Mutating an antibody Fv against a bacterial TRASH domain protein

The starting design is an antibody Fv that sits across a helix and a neighbouring strand and loop of a bacterial TRASH domain-containing protein. All structures and outcomes here come from computational prediction, and none has been confirmed by experiment.

Target: MKLLLLIVIVYLTYRAVKSWLLRNLQVPGQNAPHNPKIDDVMVKDPVCGVYFPRREGVELRHKGQEFIFCSEKCRDRFLEENVEL

Starting design: VH: DVQLQESGPSLVKPSQTLSLTCSVTGDSITDGGWSWIRKFPGNRLEYMGYVNAKGNTFYNPSLKSRISITRDTSKNQYYLDLNSVTTEDTATYYCANFSLKYWGQGTLVTVSA VL: DIVLTQSPATLSVTPGNSVSLSCRASQSVENQLHWYQQKSHESPRLLIKYVTSRMSGIPSRFSGSGSGTDFTLSINSVETEDFGMYFCQQNYRNPFTFGGGTKLEIK

Structure prediction before any mutation:
Amino acid sequence: MKLLLLIVIVYLTYRAVKSWLLRNLQVPGQNAPHNPKIDDVMVKDPVCGVYFPRREGVELRHKGQEFIFCSEKCRDRFLEENVEL
Amino acid sequence: DVQLQESGPSLVKPSQTLSLTCSVTGDSITDGGWSWIRKFPGNRLEYMGYVNAKGNTFYNPSLKSRISITRDTSKNQYYLDLNSVTTEDTATYYCANFSLKYWGQGTLVTVSA
Amino acid sequence: DIVLTQSPATLSVTPGNSVSLSCRASQSVENQLHWYQQKSHESPRLLIKYVTSRMSGIPSRFSGSGSGTDFTLSINSVETEDFGMYFCQQNYRNPFTFGGGTKLEIK
Repeated sequence: MKLLLLIVIVYLTYRAVKSWLLRNLQVPGQNAPHNPKIDDVMVKDPVCGVYFPRREGVELRHKGQEFIFCSEKCRDRFLEENVEL
Repeated sequence: DVQLQESGPSLVKPSQTLSLTCSVTGDSITDGGWSWIRKFPGNRLEYMGYVNAKGNTFYNPSLKSRISITRDTSKNQYYLDLNSVTTEDTATYYCANFSLKYWGQGTLVTVSA
Repeated sequence: DIVLTQSPATLSVTPGNSVSLSCRASQSVENQLHWYQQKSHESPRLLIKYVTSRMSGIPSRFSGSGSGTDFTLSINSVETEDFGMYFCQQNYRNPFTFGGGTKLEIK
């Protein structure tokens, strides 16, 4: 009887740890799987200098160039200083 | 939440300077850029200019030397001065942030003798 | 200056029908084209930024498409609260400019 309870406790502990590990190894993400390795690349925001994953960035296509920002605030700040007459 | 409110006179005489104040709450005016836009009778919108987070300005060339946009960071306000107005400057004036997401309610300014 | 030409100037529609509003730029603005709604006695309201990105709280019946010089705002199943003026706006080059607007009215 005591041995069976011990086995049950070990099993439940294992399941809790496994669930915790799977949850911690699973980053909240997209509904669909992603394959592009480029989106996992860390990039630097040209305005604030913060490094962030490319897939979390906000894009701007300006003068035929693509820029990636960590936030819409940084994108707006870039435009405030870089829009030509 | 960011809120903007225009204030100033509703009637200005020709050749005078139109002066408006935008009071900003919910954000510091040094954390972004701020714009002035006007809407003429007949529903035509004109972008007048902006002051950026660093305090540098851009003005629509159509307004050229007549326009000045300034700010007072201690009051969290920014200002529009439009010199030498004519009846053609009659419009509803709006303040807004740089991305034009947050707008004031607008103030009608009539230029009339 | 970049001229934004909106057509039609007036669009009459029965609620429940779908409409498309056109904005044409005199030169490429890439994706820096934005859509605003203005109802009587109200300030302009940003609906869609960067051609396709709908603002928070804007119903999904609003959608945008296009690139470069030709842009479209689509409203599926128009509701009575949708009537008013619609403007496109570019922030690609200074001075920033607005289109002349399309009035959406009940048929």

Antibody residues carry H: or L: for the heavy or light chain and are numbered sequentially along each chain, without an antibody numbering scheme. Residues with no prefix belong to the target.

The heavy chain meets the helix around Glu80, with H:Phe98 lying against Asp76, Leu79 and Glu80. The light chain reaches Leu60 through Gly64, the helix residues Glu72 and Arg75, and the tail from Val83 to Leu85. Each new design is made from, and compared with, the best one so far, called the working design.

The first design carries L:Y50I, and its predicted affinity is lower. L:Tyr50 in CDR-L2 rests against Arg75, and with isoleucine there is no reliable pose. A flat ring probably supports the arginine side chain better than a short, branched group can. The tyrosine stays.

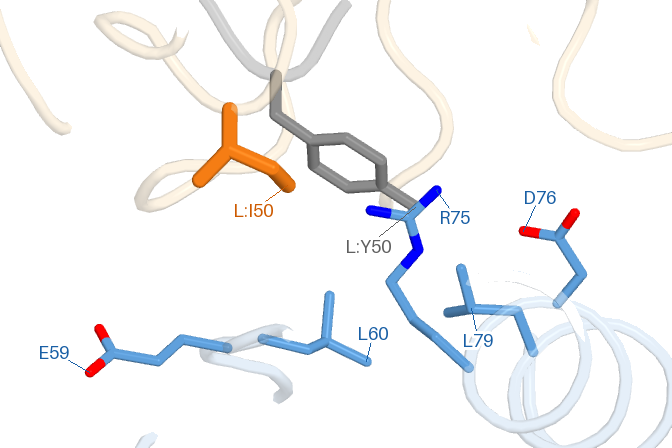
L:Y50I near target Leu60, Arg75, Asp76 and Leu79, with the old side chain gray, the new one orange and the target's residues blue. Each close-up shows one of several predicted models, with close polar atoms joined by dashes; the text counts only contacts that most of the models share.

Combining H:S99Q with L:E30D lowers predicted affinity sharply. H:Ser99 in CDR-H3 only grazes Asp76, while L:Glu30 in CDR-L1 lies against Arg61 and hydrogen bonds to the backbone of Lys63 and Gly64. Aspartate might fall short of that loop, or glutamine might crowd the helix. Without a trustworthy pose, neither can be singled out, and both are dropped.

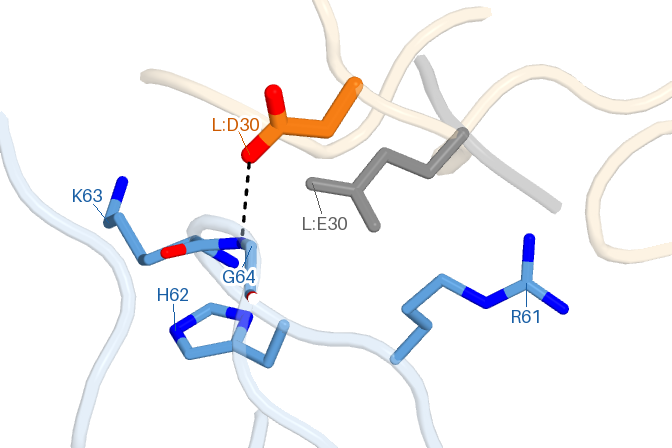
L:E30D with target Arg61, His62, Lys63 and Gly64.

With H:A53Y and L:N91T, predicted affinity is about the same. The CDR-H2 tyrosine keeps alanine's contacts with Arg77 and Glu80 and adds packing and a hydrogen bond to Glu81. Threonine in CDR-L3 gives up faint contacts with Leu79 and Val83. Elsewhere H:Asp31 gains a salt bridge to Arg77, but packing on Asp76, Arg61 and Leu60 is lost. These changes may cancel, and the pair is not kept.

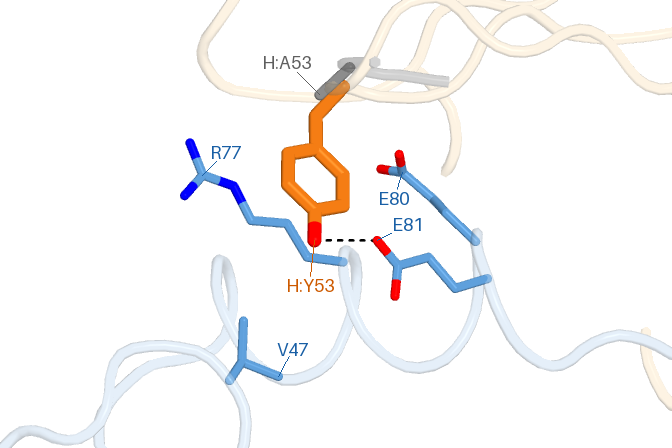
H:A53Y with target Arg77, Glu80 and Glu81.

Predicted affinity is much lower with H:G33H. The backbone of H:Gly33 in CDR-H1 hydrogen bonds to Glu80, and the histidine variant cannot be placed with confidence. Such a close approach probably leaves no room for a ring, so glycine remains.

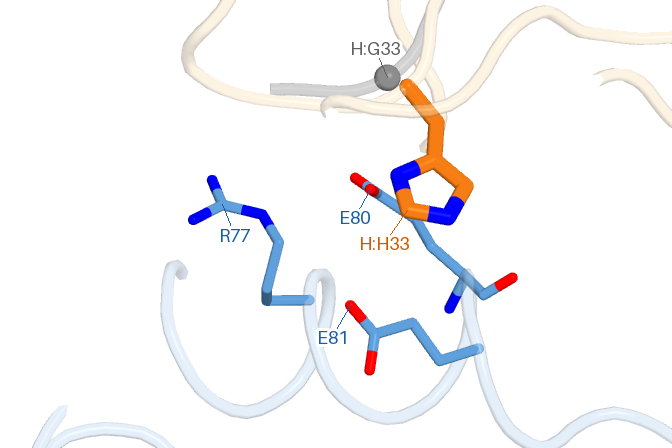
H:G33H laid onto the earlier design's pose, with target Arg77, Glu80 and Glu81.

H:F98M brings a large drop in predicted affinity. The CDR-H3 phenylalanine covers Asp76, Leu79 and Glu80, whereas methionine yields no dependable pose. Methionine is hydrophobic too, which suggests that the ring's breadth and rigidity matter here. The mutation is discarded.

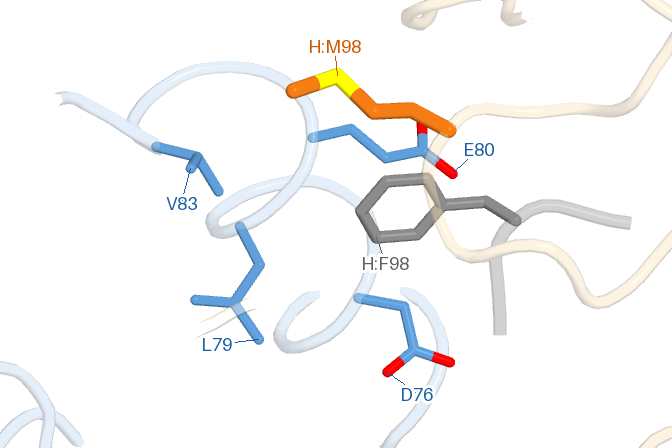
H:F98M with target Asp76, Leu79, Glu80 and Val83.

For L:R93S, predicted affinity is higher. The CDR-L3 arginine packs against Leu85 and hydrogen bonds to its backbone, while serine merely brushes Lys63, Val83 and Glu84. Nearby, L:Asn94 rearranges its hydrogen bonding to Glu84, and L:Gln32 replaces L:Tyr92 in packing against His62. The contacts do not clearly explain the gain, though removing a long positive side chain near Lys63 may help. This becomes the working design.

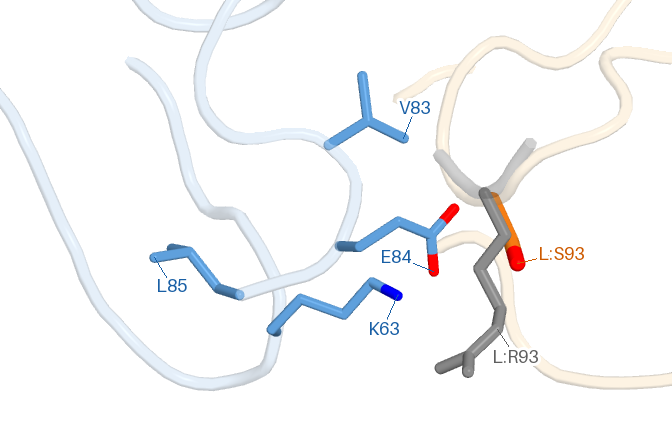
L:R93S with target Lys63, Val83, Glu84 and Leu85.

The next design, L:F96Q, has far lower predicted affinity. L:Phe96 in CDR-L3 sits against Val83, but glutamine makes no lasting contact with the target, and the L:Asn94 backbone bond to Glu84 also goes. A polar amide is probably a poor partner for the nonpolar valine. Phenylalanine is retained.

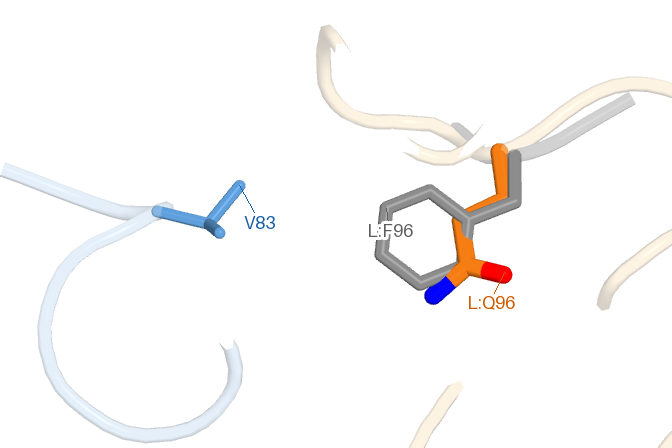
L:F96Q with target Val83.

L:S93E leaves predicted affinity essentially unchanged. Where serine makes only glancing contacts, glutamate forms a salt bridge with Lys63. Exposed salt bridges often earn little, because both charges already interact well with water, and that may apply here. The working design keeps serine.

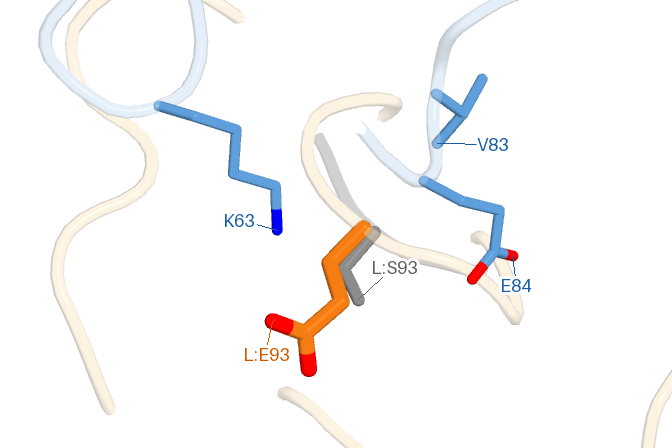
L:S93E with target Lys63, Val83 and Glu84.

Predicted affinity rises with H:N52S. In the working design, this CDR-H2 asparagine only skims Glu80 and Glu81. Serine packs against Glu80 and hydrogen bonds to Glu81, which also gains a bond from H:Asn56, although its salt bridge with H:Lys54 is lost. The smaller side chain seems to let the loop fit the glutamates better. The mutation is carried forward.

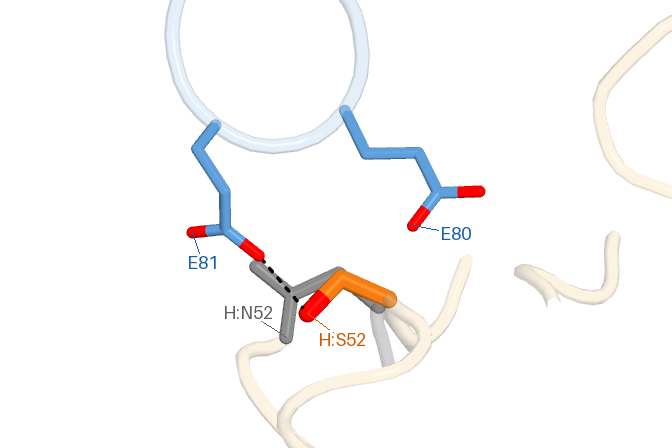
H:N52S with target Glu80 and Glu81.

Together, H:Y50K and L:Y92A give about the same predicted affinity. Lysine in CDR-H2 keeps tyrosine's hydrogen bond to the Glu80 backbone but loses the packing. Alanine in CDR-L3 likewise keeps a backbone bond to Lys63 while giving up packing on His62 and Lys63. Neither ring appears essential, though one mutation could be offsetting the other. The pair is set aside.

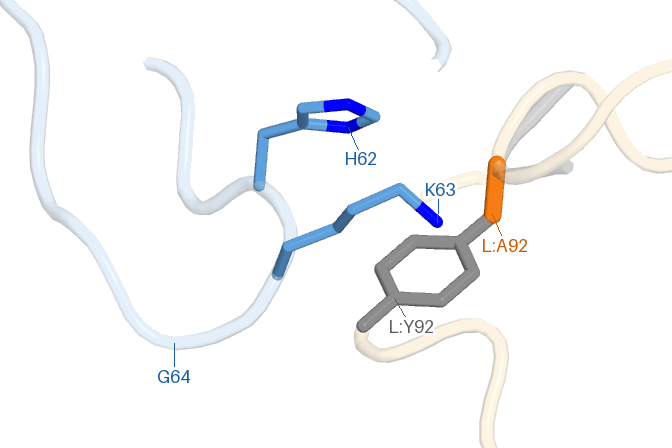
L:Y92A with target His62, Lys63 and Gly64.

With L:F96Y, predicted affinity is lower. The added hydroxyl costs the ring its packing on Val83, leaving a faint touch on Leu79. Both this design and the glutamine one put a polar group here and lose the valine contact, so the site seems to prefer a wholly nonpolar side chain. L:Phe96 stays.

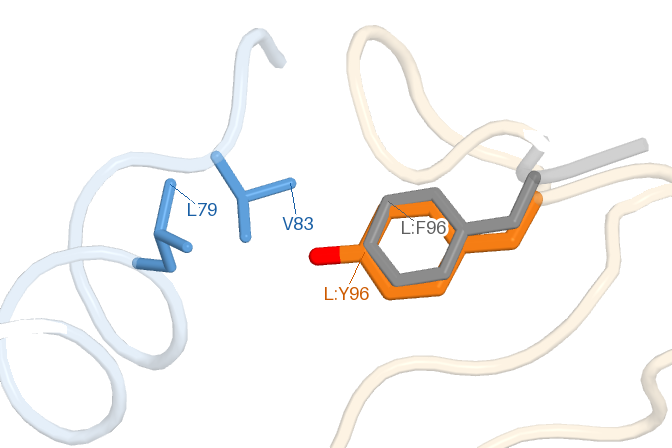
L:F96Y with target Leu79 and Val83.

Pairing H:Y50R with L:S53Q gives higher predicted affinity. Arginine keeps the bond to the Glu80 backbone without tyrosine's packing. Glutamine in CDR-L2 lightly touches Glu72 and Arg75, where serine has no stable contact. Elsewhere, H:Asn56 packs on Glu81 and L:Asn94 on Val83, while some aromatic packing is lost. Positive charge may suit this acidic region, but the lysine design shows no net gain, and neither mutation is tested alone. Both enter the working design.

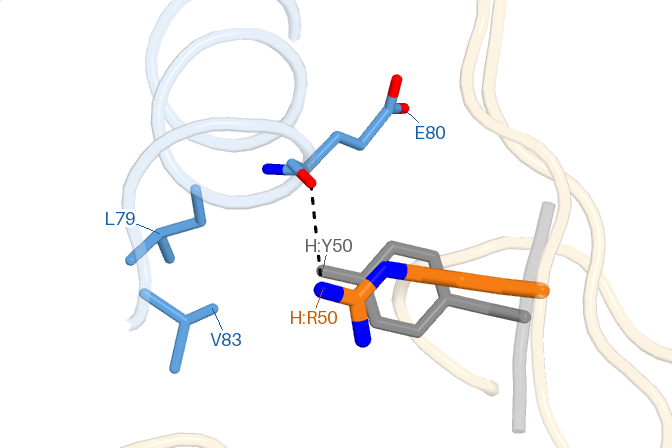
H:Y50R with target Leu79, Glu80 and Val83.

Predicted affinity holds steady with L:N94T. This CDR-L3 position keeps its backbone bond to Glu84 and trades packing on Val83 for packing and further hydrogen bonding with Glu84. The exchange looks roughly even, and asparagine is kept.

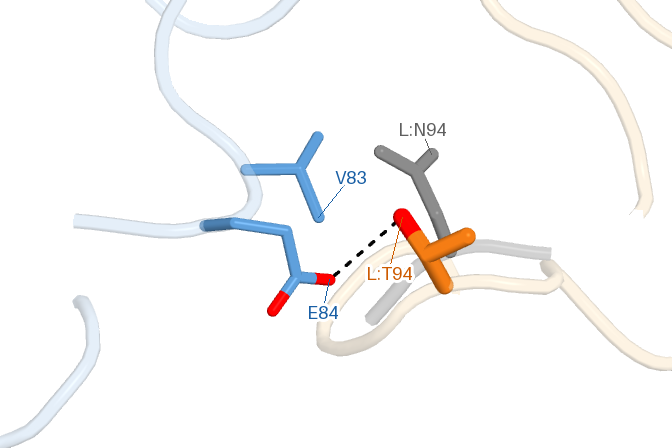
L:N94T with target Val83 and Glu84.

L:Q32N lowers predicted affinity. Glutamine in CDR-L1 lies against Leu60 and His62 and hydrogen bonds to the histidine. Asparagine keeps that bond and adds one to the Arg61 backbone, but loses the packing. L:Glu30 also loses its packing and the salt bridge it has by now formed with Arg61. The shorter side chain probably alters how the loop meets the strand, and it is not adopted.

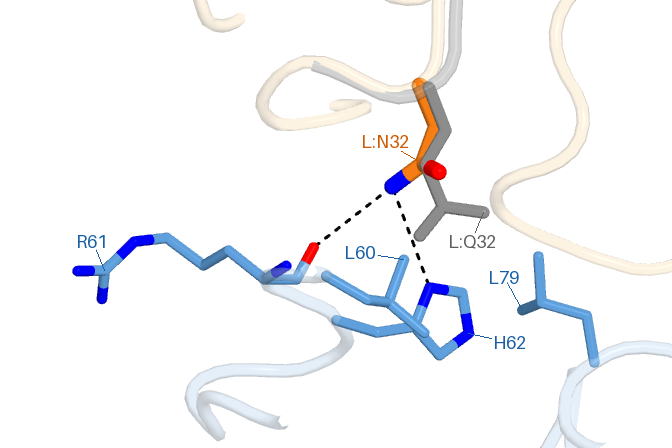
L:Q32N with target Leu60, Arg61, His62 and Leu79.

H:G32R makes little difference to predicted affinity. Like the glycine it replaces in CDR-H1, arginine hardly reaches Arg77 and Glu80. It may point toward solvent, which would explain why bulk is tolerated here but not at H:Gly33. The working design is unchanged.

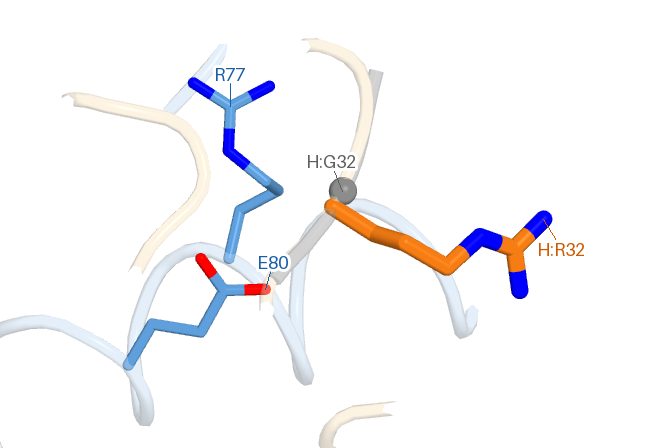
H:G32R with target Arg77 and Glu80.

Predicted affinity is also about level for H:K54R. The CDR-H2 lysine rests against Glu81, while arginine keeps the charge and makes only slight contact. That packing apparently contributes little, and lysine remains.

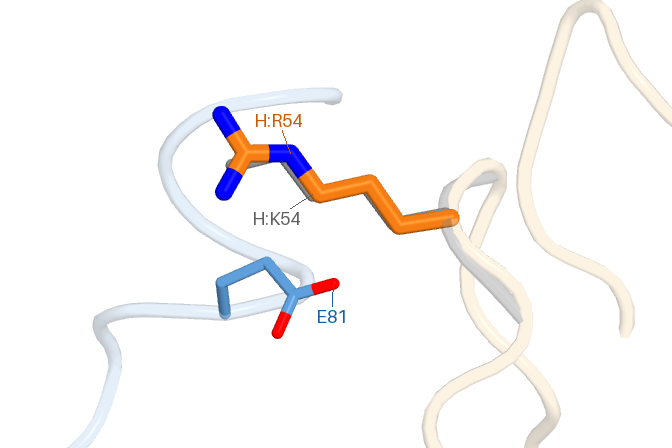
H:K54R with target Glu81.

With H:F98K, predicted affinity falls steeply. The ring's packing on Asp76, Leu79 and Glu80 gives way to a complex with no credible pose. Lysine might seem suited to the acidic neighbours, but, like methionine, it lacks the flat surface this site appears to need. Phenylalanine stays.

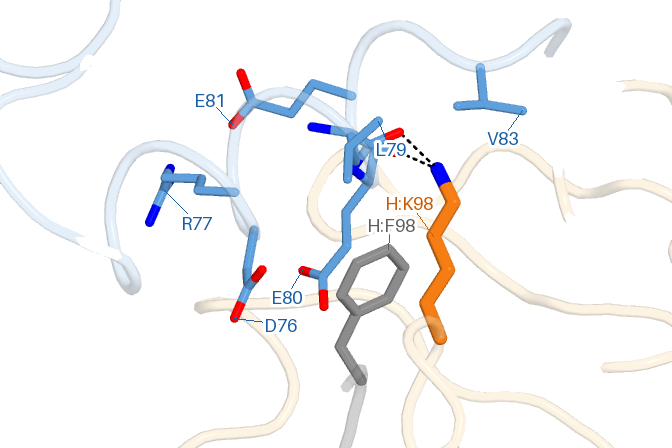
H:F98K with target Asp76, Leu79, Glu80 and their neighbours.

L:Q32F has lower predicted affinity. The ring keeps the packing on Leu60 and His62 and extends it to Leu79, but cannot form glutamine's hydrogen bond to His62. L:Glu30 again loses its hold on Arg61, along with its bond to Gly64. Taken with the asparagine design, this suggests that glutamine's length and polar tip together keep CDR-L1 seated. The mutation is not kept.

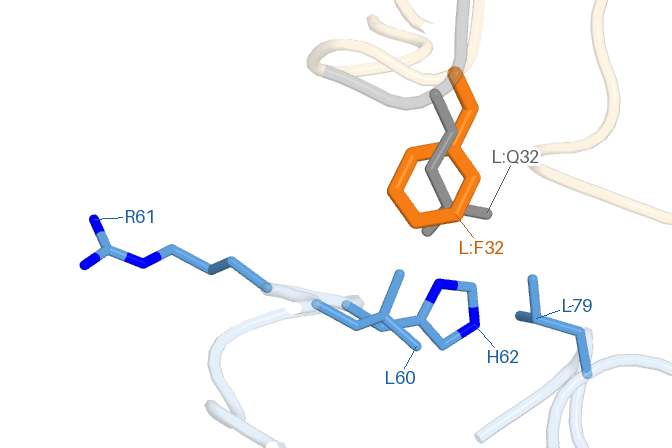
L:Q32F with target Leu60, Arg61, His62 and Leu79.

The best design overall carries H:Y50R, H:N52S, L:S53Q and L:R93S. Its predicted affinity is far higher than that of the starting design, and its interface is modelled with confidence.

Final design: VH: DVQLQESGPSLVKPSQTLSLTCSVTGDSITDGGWSWIRKFPGNRLEYMGRVSAKGNTFYNPSLKSRISITRDTSKNQYYLDLNSVTTEDTATYYCANFSLKYWGQGTLVTVSA VL: DIVLTQSPATLSVTPGNSVSLSCRASQSVENQLHWYQQKSHESPRLLIKYVTQRMSGIPSRFSGSGSGTDFTLSINSVETEDFGMYFCQQNYSNPFTFGGGTKLEIK

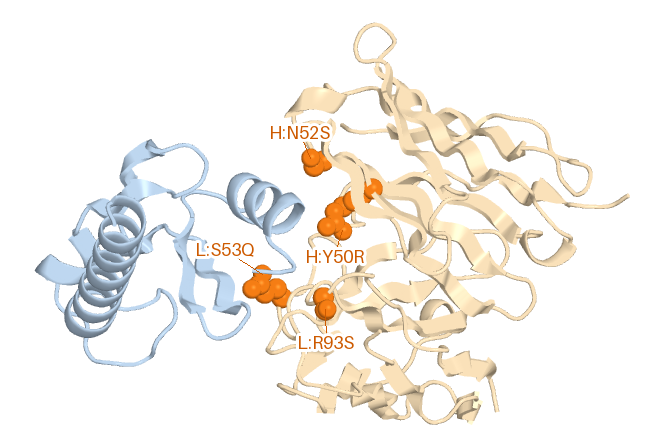
The whole final complex, with the target pale blue, the binder pale orange and side chains that differ from the start as orange spheres.

The predictions favor aromatic rings at H:98 against Asp76, Leu79 and Glu80, at L:50 against Arg75, and at L:96 against Val83, where the ring does best without a hydroxyl. Around Glu80 and Glu81, they favor a close fit from H:Gly33 and H:Ser52, with a hydrogen bond donor at H:50. Along Leu60 to Gly64, they favor L:Gln32 beside L:Glu30, though the glutamate is never changed alone. At L:93, serine or glutamate fares better than arginine. The best design also has H:Arg50 and L:Gln53, which are supported only as a pair.

The changes to avoid are flexible or branched replacements for those rings, polar groups facing Val83, bulk at H:33, and a shorter or aromatic side chain at L:32. Added contacts around the edge, such as a salt bridge to Lys63, do not by themselves raise predicted affinity.